Nanobody variants against a bacterial HNH endonuclease

The target is a bacterial HNH endonuclease: MSNSWNIPLWLELEVRQRDKRCVYCGIEFTSSRISKKTAPSWEHIINDAKIITRENIALCCCSCNASKGQKELSVWLESKYCQEKNINKDTVSLIIKQALENK

The starting nanobody, numbered sequentially rather than by an antibody scheme: DVQLVESGGGLVQAGGSLRLSCAASGFTDVSKWYYWGRQAPGKGREWVSGIEVPSGLTAYASSVKGRFTISRDNAKNTLYLQMNNLKPEDTALYYCARNRPPPGDRPNYIYWGQGTQVTVSS

Every structure and outcome here is a computed view of the interface, not a laboratory measurement.

The first variant is Gly50→Tyr in the nanobody's CDR2, where the glycine just grazes Leu94 on a target helix. Predicted affinity falls sharply. The model cannot place the variant reliably, so there are no new contacts to read. A glycine already within reach of the target probably leaves too little room for an aromatic ring. The starting design remains the parent sequence.

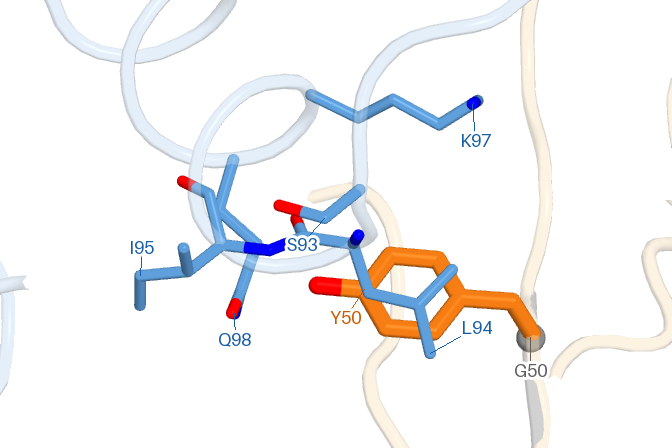
Gly50→Tyr laid onto the parent pose near target Ser93, Leu94 and Lys97, with the old residue gray, the new one orange and target residues blue. These views use one predicted model apiece and draw its polar contacts as dashes; the description keeps to bonds found in a majority of the models.

Tyr109→Phe removes the hydroxyl from a CDR3 residue in glancing contact with target Asn86. The outcome is no real change in predicted binding. Phenylalanine grazes Asn86 just as tyrosine does, which suggests the hydroxyl contributes little. Elsewhere, binder Trp33 and Pro101 settle against target Gly26, and binder Asn108 hydrogen-bonds to the backbone of target Cys25, without evident benefit. Tyr109 stays.

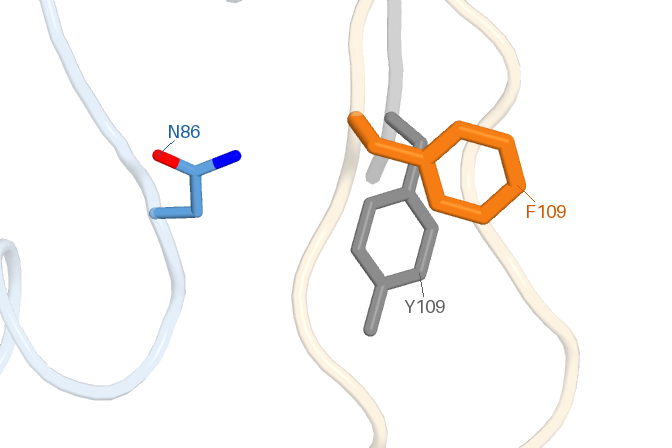
Tyr109→Phe beside target Asn86.

Next come two CDR1 replacements together, Lys32→Gln and Trp33→Val. The lysine brushes target Arg21, and the tryptophan rests on target Thr91. If we introduce both, modelled binding holds about steady. Gln32 has no consistent partner, and Val33 only just reaches target Leu94. Binder Trp47 also comes against Leu94, while binder Asn108 bonds to the backbone of target Cys25. Gains and losses may cancel, though the two replacements cannot be judged separately. Neither is kept.

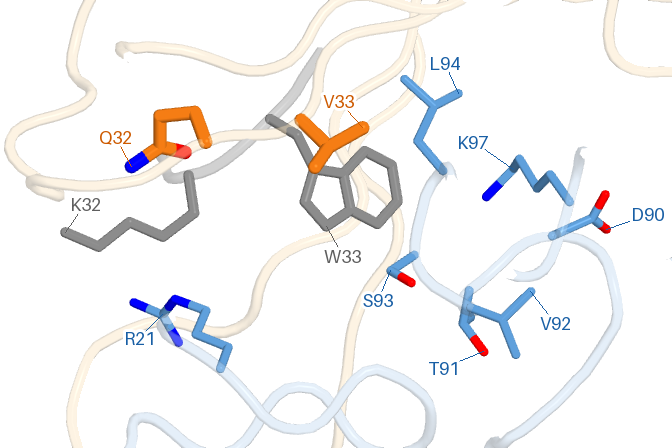
Lys32→Gln and Trp33→Val with target Arg21, Thr91 and Leu94.

Tyr35→His changes a CDR1 residue that hydrogen-bonds to the backbone of target Asp90 and lies against target Lys97. Honestly, this looks like a long step backward in the prediction. No dependable pose emerges. Histidine is shorter, and probably cannot reach that backbone while also covering the lysine's hydrocarbon stem. The parent sequence keeps its tyrosine.

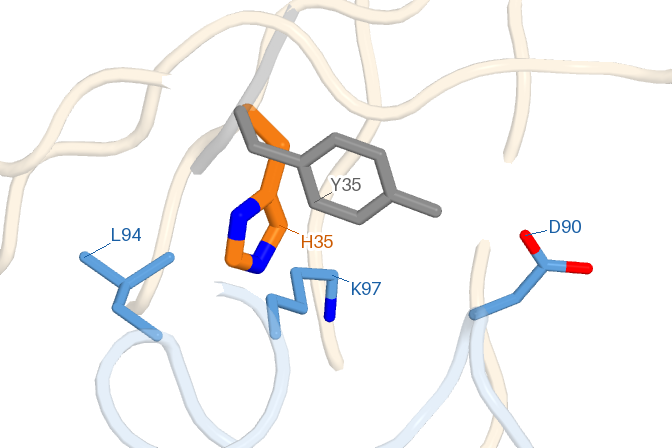
Tyr35→His laid onto the parent pose, with target Asp90, Leu94 and Lys97.

In CDR3, Pro107→Tyr replaces a proline that skims target Glu84, Lys85 and Asn86 at the end of a helix. Computed affinity goes down, and the replacement is dropped. The variant's placement is uncertain. Proline restricts the backbone, so its removal may loosen the loop, and the large ring may also be hard to accommodate.

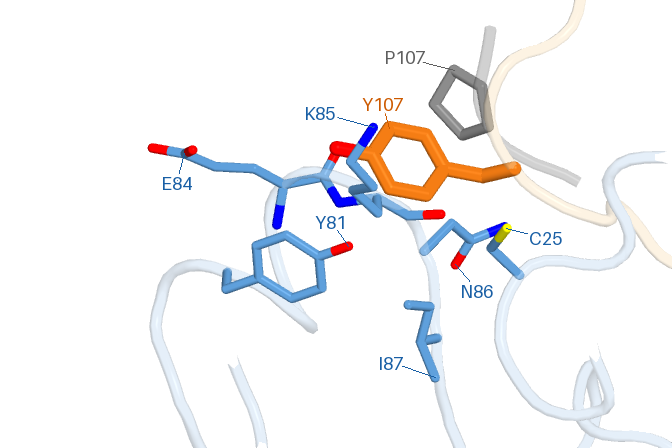
Pro107→Tyr laid onto the parent pose, near target Tyr81, Glu84, Lys85 and Asn86.

Pro107→Gln puts a flexible polar side chain at the same position, again in place of light contacts with target Glu84 through Asn86. The outcome is a large predicted loss of binding. This variant also lacks a trustworthy pose. With two quite different side chains faring poorly, loss of the proline itself is a plausible common cause, and Pro107 stays.

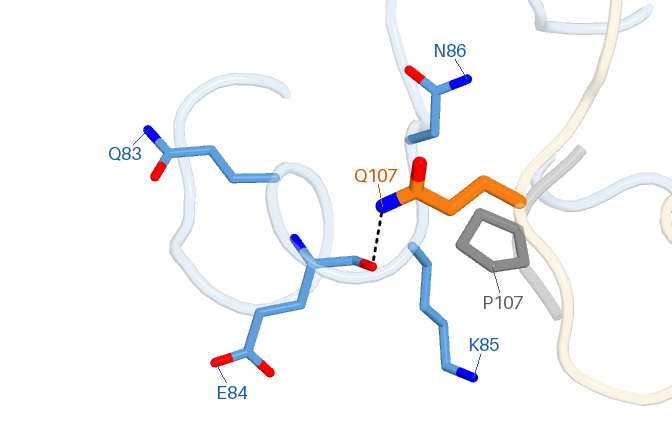
Pro107→Gln beside target Gln83, Glu84, Lys85 and Asn86.

Leu57→Gln alters a CDR2 residue that leans on Arg18 in a target helix. With this replacement, we expect much looser binding. The model finds no convincing arrangement for the complex. Arginine offers a hydrocarbon stem and a flat face as well as a charge, and those surfaces may suit a nonpolar neighbor better than an amide. The glutamine is not carried forward.

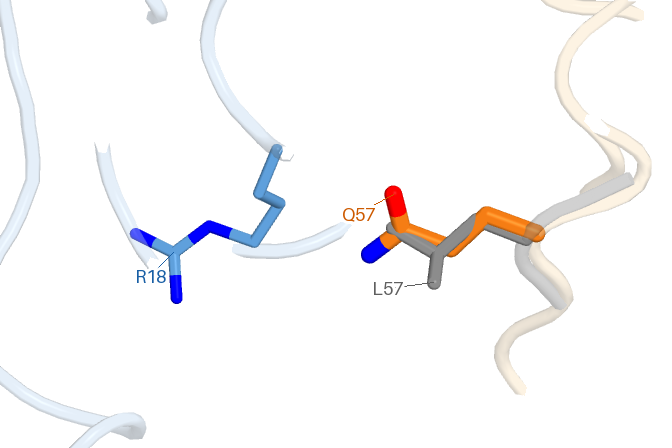
Leu57→Gln laid onto the parent pose beside target Arg18.

Pro101→Trp replaces a CDR3 proline that sits against target Arg21. The modelled variant looks like a step backward, so Pro101 is retained. Without a reliable pose, we cannot tell whether the bulk of the indole or the loss of backbone restraint is responsible.

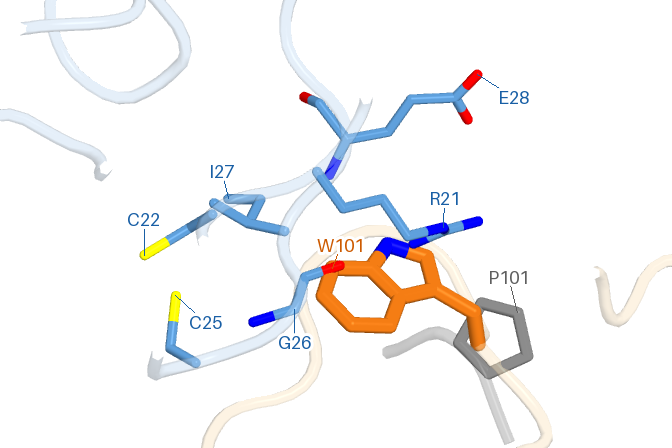
Pro101→Trp laid onto the parent pose, near target Arg21, Cys25, Gly26 and Ile27.

Trp33→Leu returns to the CDR1 tryptophan resting on target Thr91, this time leaving binder Lys32 alone. Predicted affinity goes up. Leu33 packs against target Leu94 instead, pairing two aliphatic side chains. Leucine probably fits this hydrophobic spot better than the broad indole, while reaching farther than the valine that only grazed it. This variant becomes the parent sequence.

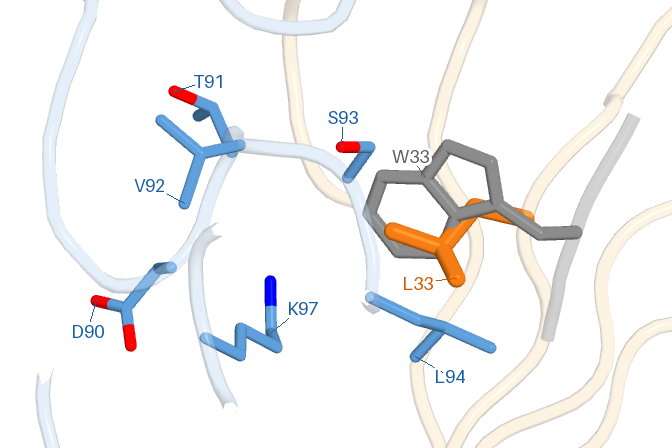
Trp33→Leu with target Asp90 through Leu94 and Lys97.

On that background, Ile110→Ala trims a CDR3 side chain lying across target Asp90 and Thr91. The result is a large loss of computed binding, and Ile110 stays. The pose is no longer well defined. A lone methyl group presumably cannot cover the stretch of target loop that isoleucine buries.

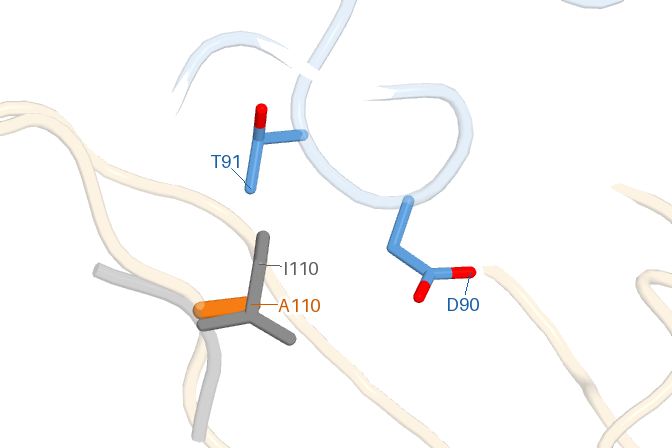
Ile110→Ala beside target Asp90 and Thr91.

Gly104→Leu adds a side chain to a CDR3 position that lightly contacts target Ile27. If we make this change, the model gives far weaker binding. It offers no secure placement to explain why. The loop may need backbone angles that glycine adopts most easily, or it may lack space for leucine. The glycine is kept.

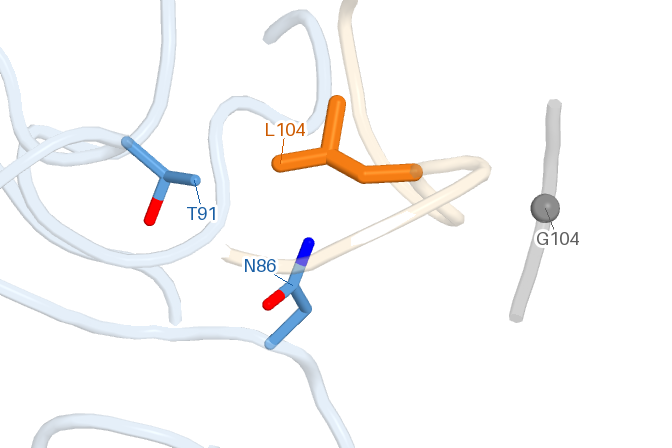
Gly104→Leu laid onto the parent pose, with target Asn86 and Thr91.

Pro107→Ala puts a small residue in place of the proline, which in the current parent sequence rests against target Lys85. This one looks like a setback in the prediction. The nanobody shifts, leaving Ala107 faintly in contact with target Ser41 and Cys62, and binder Ile110 loses its packing on target Thr91. Bulk alone cannot account for tyrosine, glutamine and alanine all falling short, so the proline probably helps hold CDR3 in register. It remains in place.

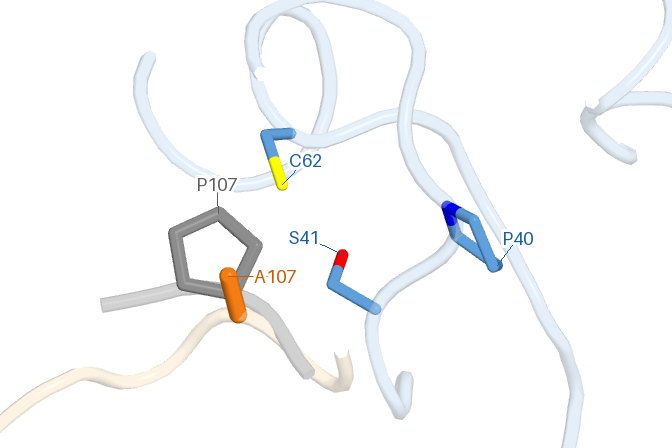
Pro107→Ala with the parent binder laid onto the variant's pose, near target Pro40, Ser41 and Cys62.

Ile110→Tyr enlarges the residue covering target Asp90 and Thr91. Expected affinity drops steeply, and the parent sequence is unchanged. The complex cannot be modelled with confidence. Taken with the alanine variant, this suggests a closely fitted site that suits a medium, branched side chain.

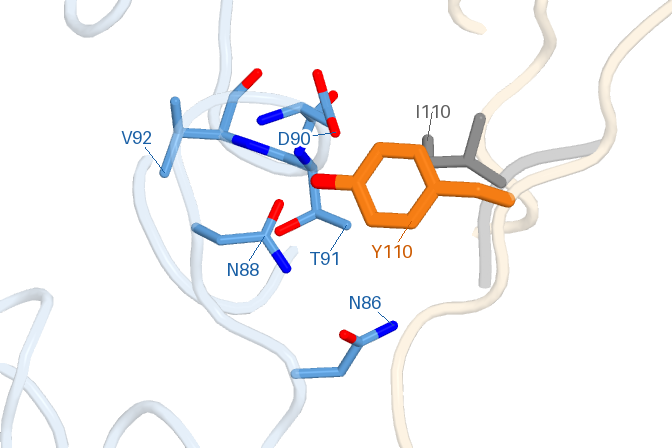
Ile110→Tyr laid onto the parent pose, near target Asn86, Asn88, Asp90 and Thr91.

The next variant combines Leu57→Phe and Asn108→Val. Leu57 leans on target Arg18, while Asn108 in CDR3 hydrogen-bonds through its backbone to target Asn86 and through its side chain to the backbone of target Thr91. The outcome is a gain in predicted binding.

Phe57 now spans target Arg18 and Leu94. Val108 trades the side-chain bond for packing against Thr91, keeps the bond to Asn86, and adds a backbone-to-backbone hydrogen bond with target Lys85. The backbone of binder Asp105 also bonds to Lys85. Extra nonpolar burial is a reasonable explanation, but neither replacement can be credited alone. Both join Leu33 in the parent sequence.

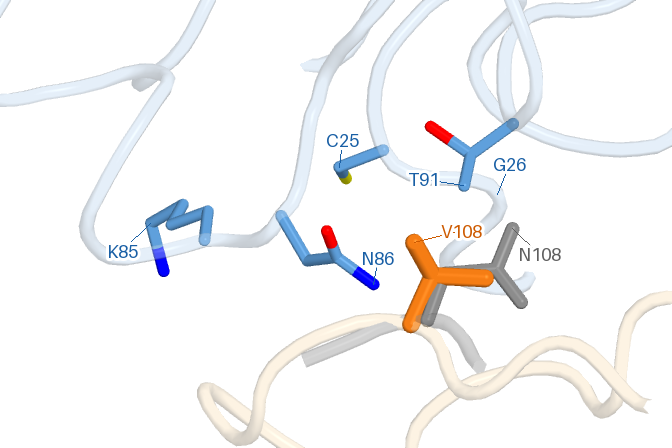
Asn108→Val with target Cys25, Gly26, Lys85, Asn86 and Thr91.

Val108→Leu and Ile110→Pro then change CDR3 together. The valine's backbone bonds to target Lys85 and Asn86 and its side chain meets target Thr91, while the isoleucine covers target Asp90 and Thr91. If we introduce the pair, we see much looser binding in the model. There is no reliable pose to inspect. Proline removes a backbone NH and could distort the end of the loop, and position 110 has already been sensitive, but the longer leucine may contribute too. Neither is retained.

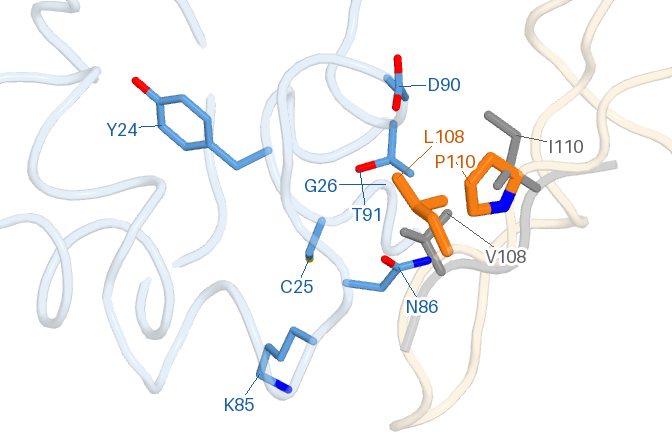
Val108→Leu and Ile110→Pro laid onto the parent pose, with target Lys85, Asn86, Asp90 and Thr91.

Leu33→Glu places a carboxylate where the CDR1 leucine meets target Leu94. Frankly, the prediction makes this a major step backward. Yet Glu33 lies against target Ser93 and Leu94 and hydrogen-bonds to the Leu94 backbone, and binder Ser62 gains a bond to target Glu101. Meanwhile binder Trp47 loses its packing on Leu94, and binder Lys32 parts from the like-charged target Arg21. The contacts alone do not explain so large a loss. Stripping water from a charge beside a hydrophobic residue probably costs more than the new bonds repay. Leu33 stays.

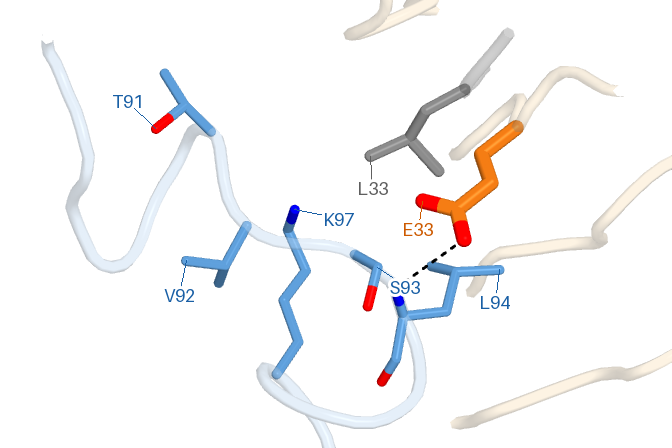
Leu33→Glu with target Thr91 through Leu94 and Lys97.

Phe57→Pro is paired with Asp105→Asn. The phenylalanine bridges target Arg18 and Leu94, and the CDR3 aspartate bonds through its backbone to target Lys85. Computed affinity is far lower, and both replacements are dropped. The binding geometry is unresolved. Proline would remove the aromatic surface and might strain CDR2, while asparagine removes a negative charge near a target lysine. Either could matter.

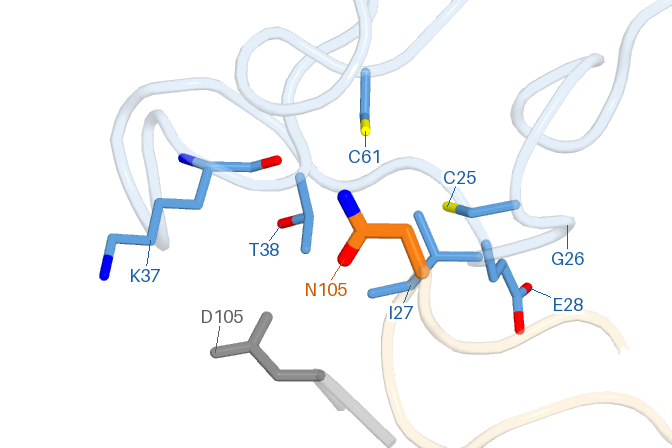
Asp105→Asn laid onto the parent pose, near target Ile27, Glu28, Lys37 and Thr38.

Pro103→Thr changes a CDR3 residue with no persistent contact with the target. The outcome is improved binding in the prediction, and the replacement is kept. Thr103 has no regular partner either. Hydrogen bonds actually disappear, between binder Asn99 and the backbone of target Thr91, and between the backbones of binder Asp105 and Val108 and target Lys85. The contacts therefore do not explain the gain, although releasing this proline might let the loop relax.

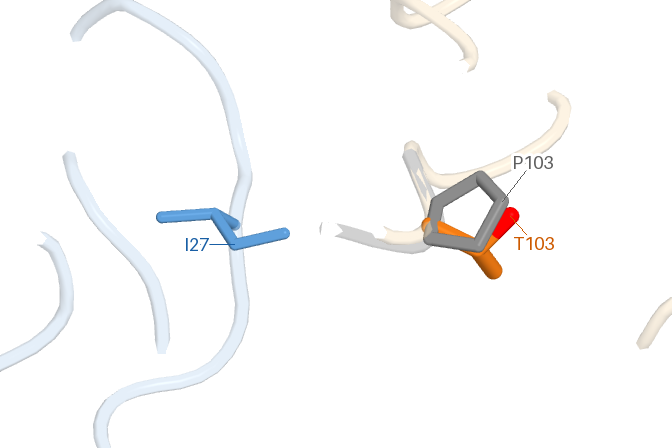
Pro103→Thr with target Ile27.

The best design overall carries Trp33→Leu, Leu57→Phe, Pro103→Thr and Asn108→Val, and is predicted to bind far better than the starting nanobody: DVQLVESGGGLVQAGGSLRLSCAASGFTDVSKLYYWGRQAPGKGREWVSGIEVPSGFTAYASSVKGRFTISRDNAKNTLYLQMNNLKPEDTALYYCARNRPPTGDRPVYIYWGQGTQVTVSS

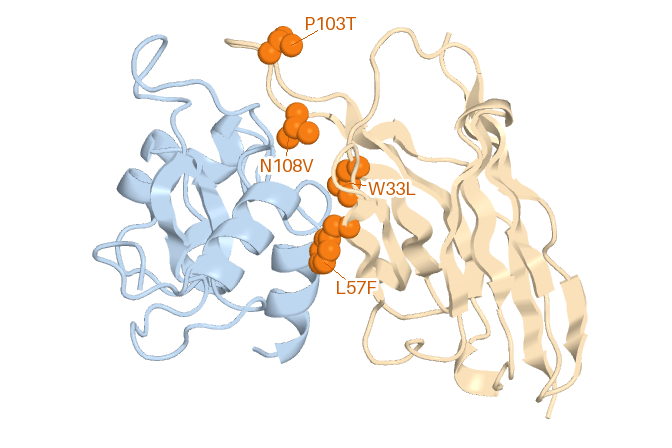
The whole final complex, with the target pale blue, the binder pale orange and side chains that differ from the start as orange spheres.

Against this target, the predictions favor nonpolar cover around the helical Leu94. In the final model, binder Leu33, Trp47, Phe57 and Ala59 all meet it, with Phe57 extending to target Arg18 and Ile95, and Trp47 to target Lys97, Gln98 and Glu101. Of the residues tried, leucine does best at position 33 and phenylalanine at 57, the latter tested only alongside Val108. Charge is not excluded from the whole patch, since binder Glu52 bonds to the Leu94 backbone, but glutamate is strongly disfavored at 33.

The target loop around Asp90 and Thr91 is the other main anchor. Here the predictions favor binder Tyr35 for its reach to the Asp90 backbone, and branched aliphatic residues at 108 and 110 against Thr91. The nanobody's framework adds a salt bridge from Arg45 and packing from Trp112, both to Asp90, though neither position was varied.

The predictions also favor keeping binder Gly50, Pro101, Gly104 and Pro107, probably for space and loop shape, whereas position 103 does better as threonine than as proline. They argue against adding bulk at those glycines, greatly shrinking or enlarging Ile110, and exchanging the nonpolar side chains at 33 and 57 for polar ones, even when a new hydrogen bond comes with the exchange.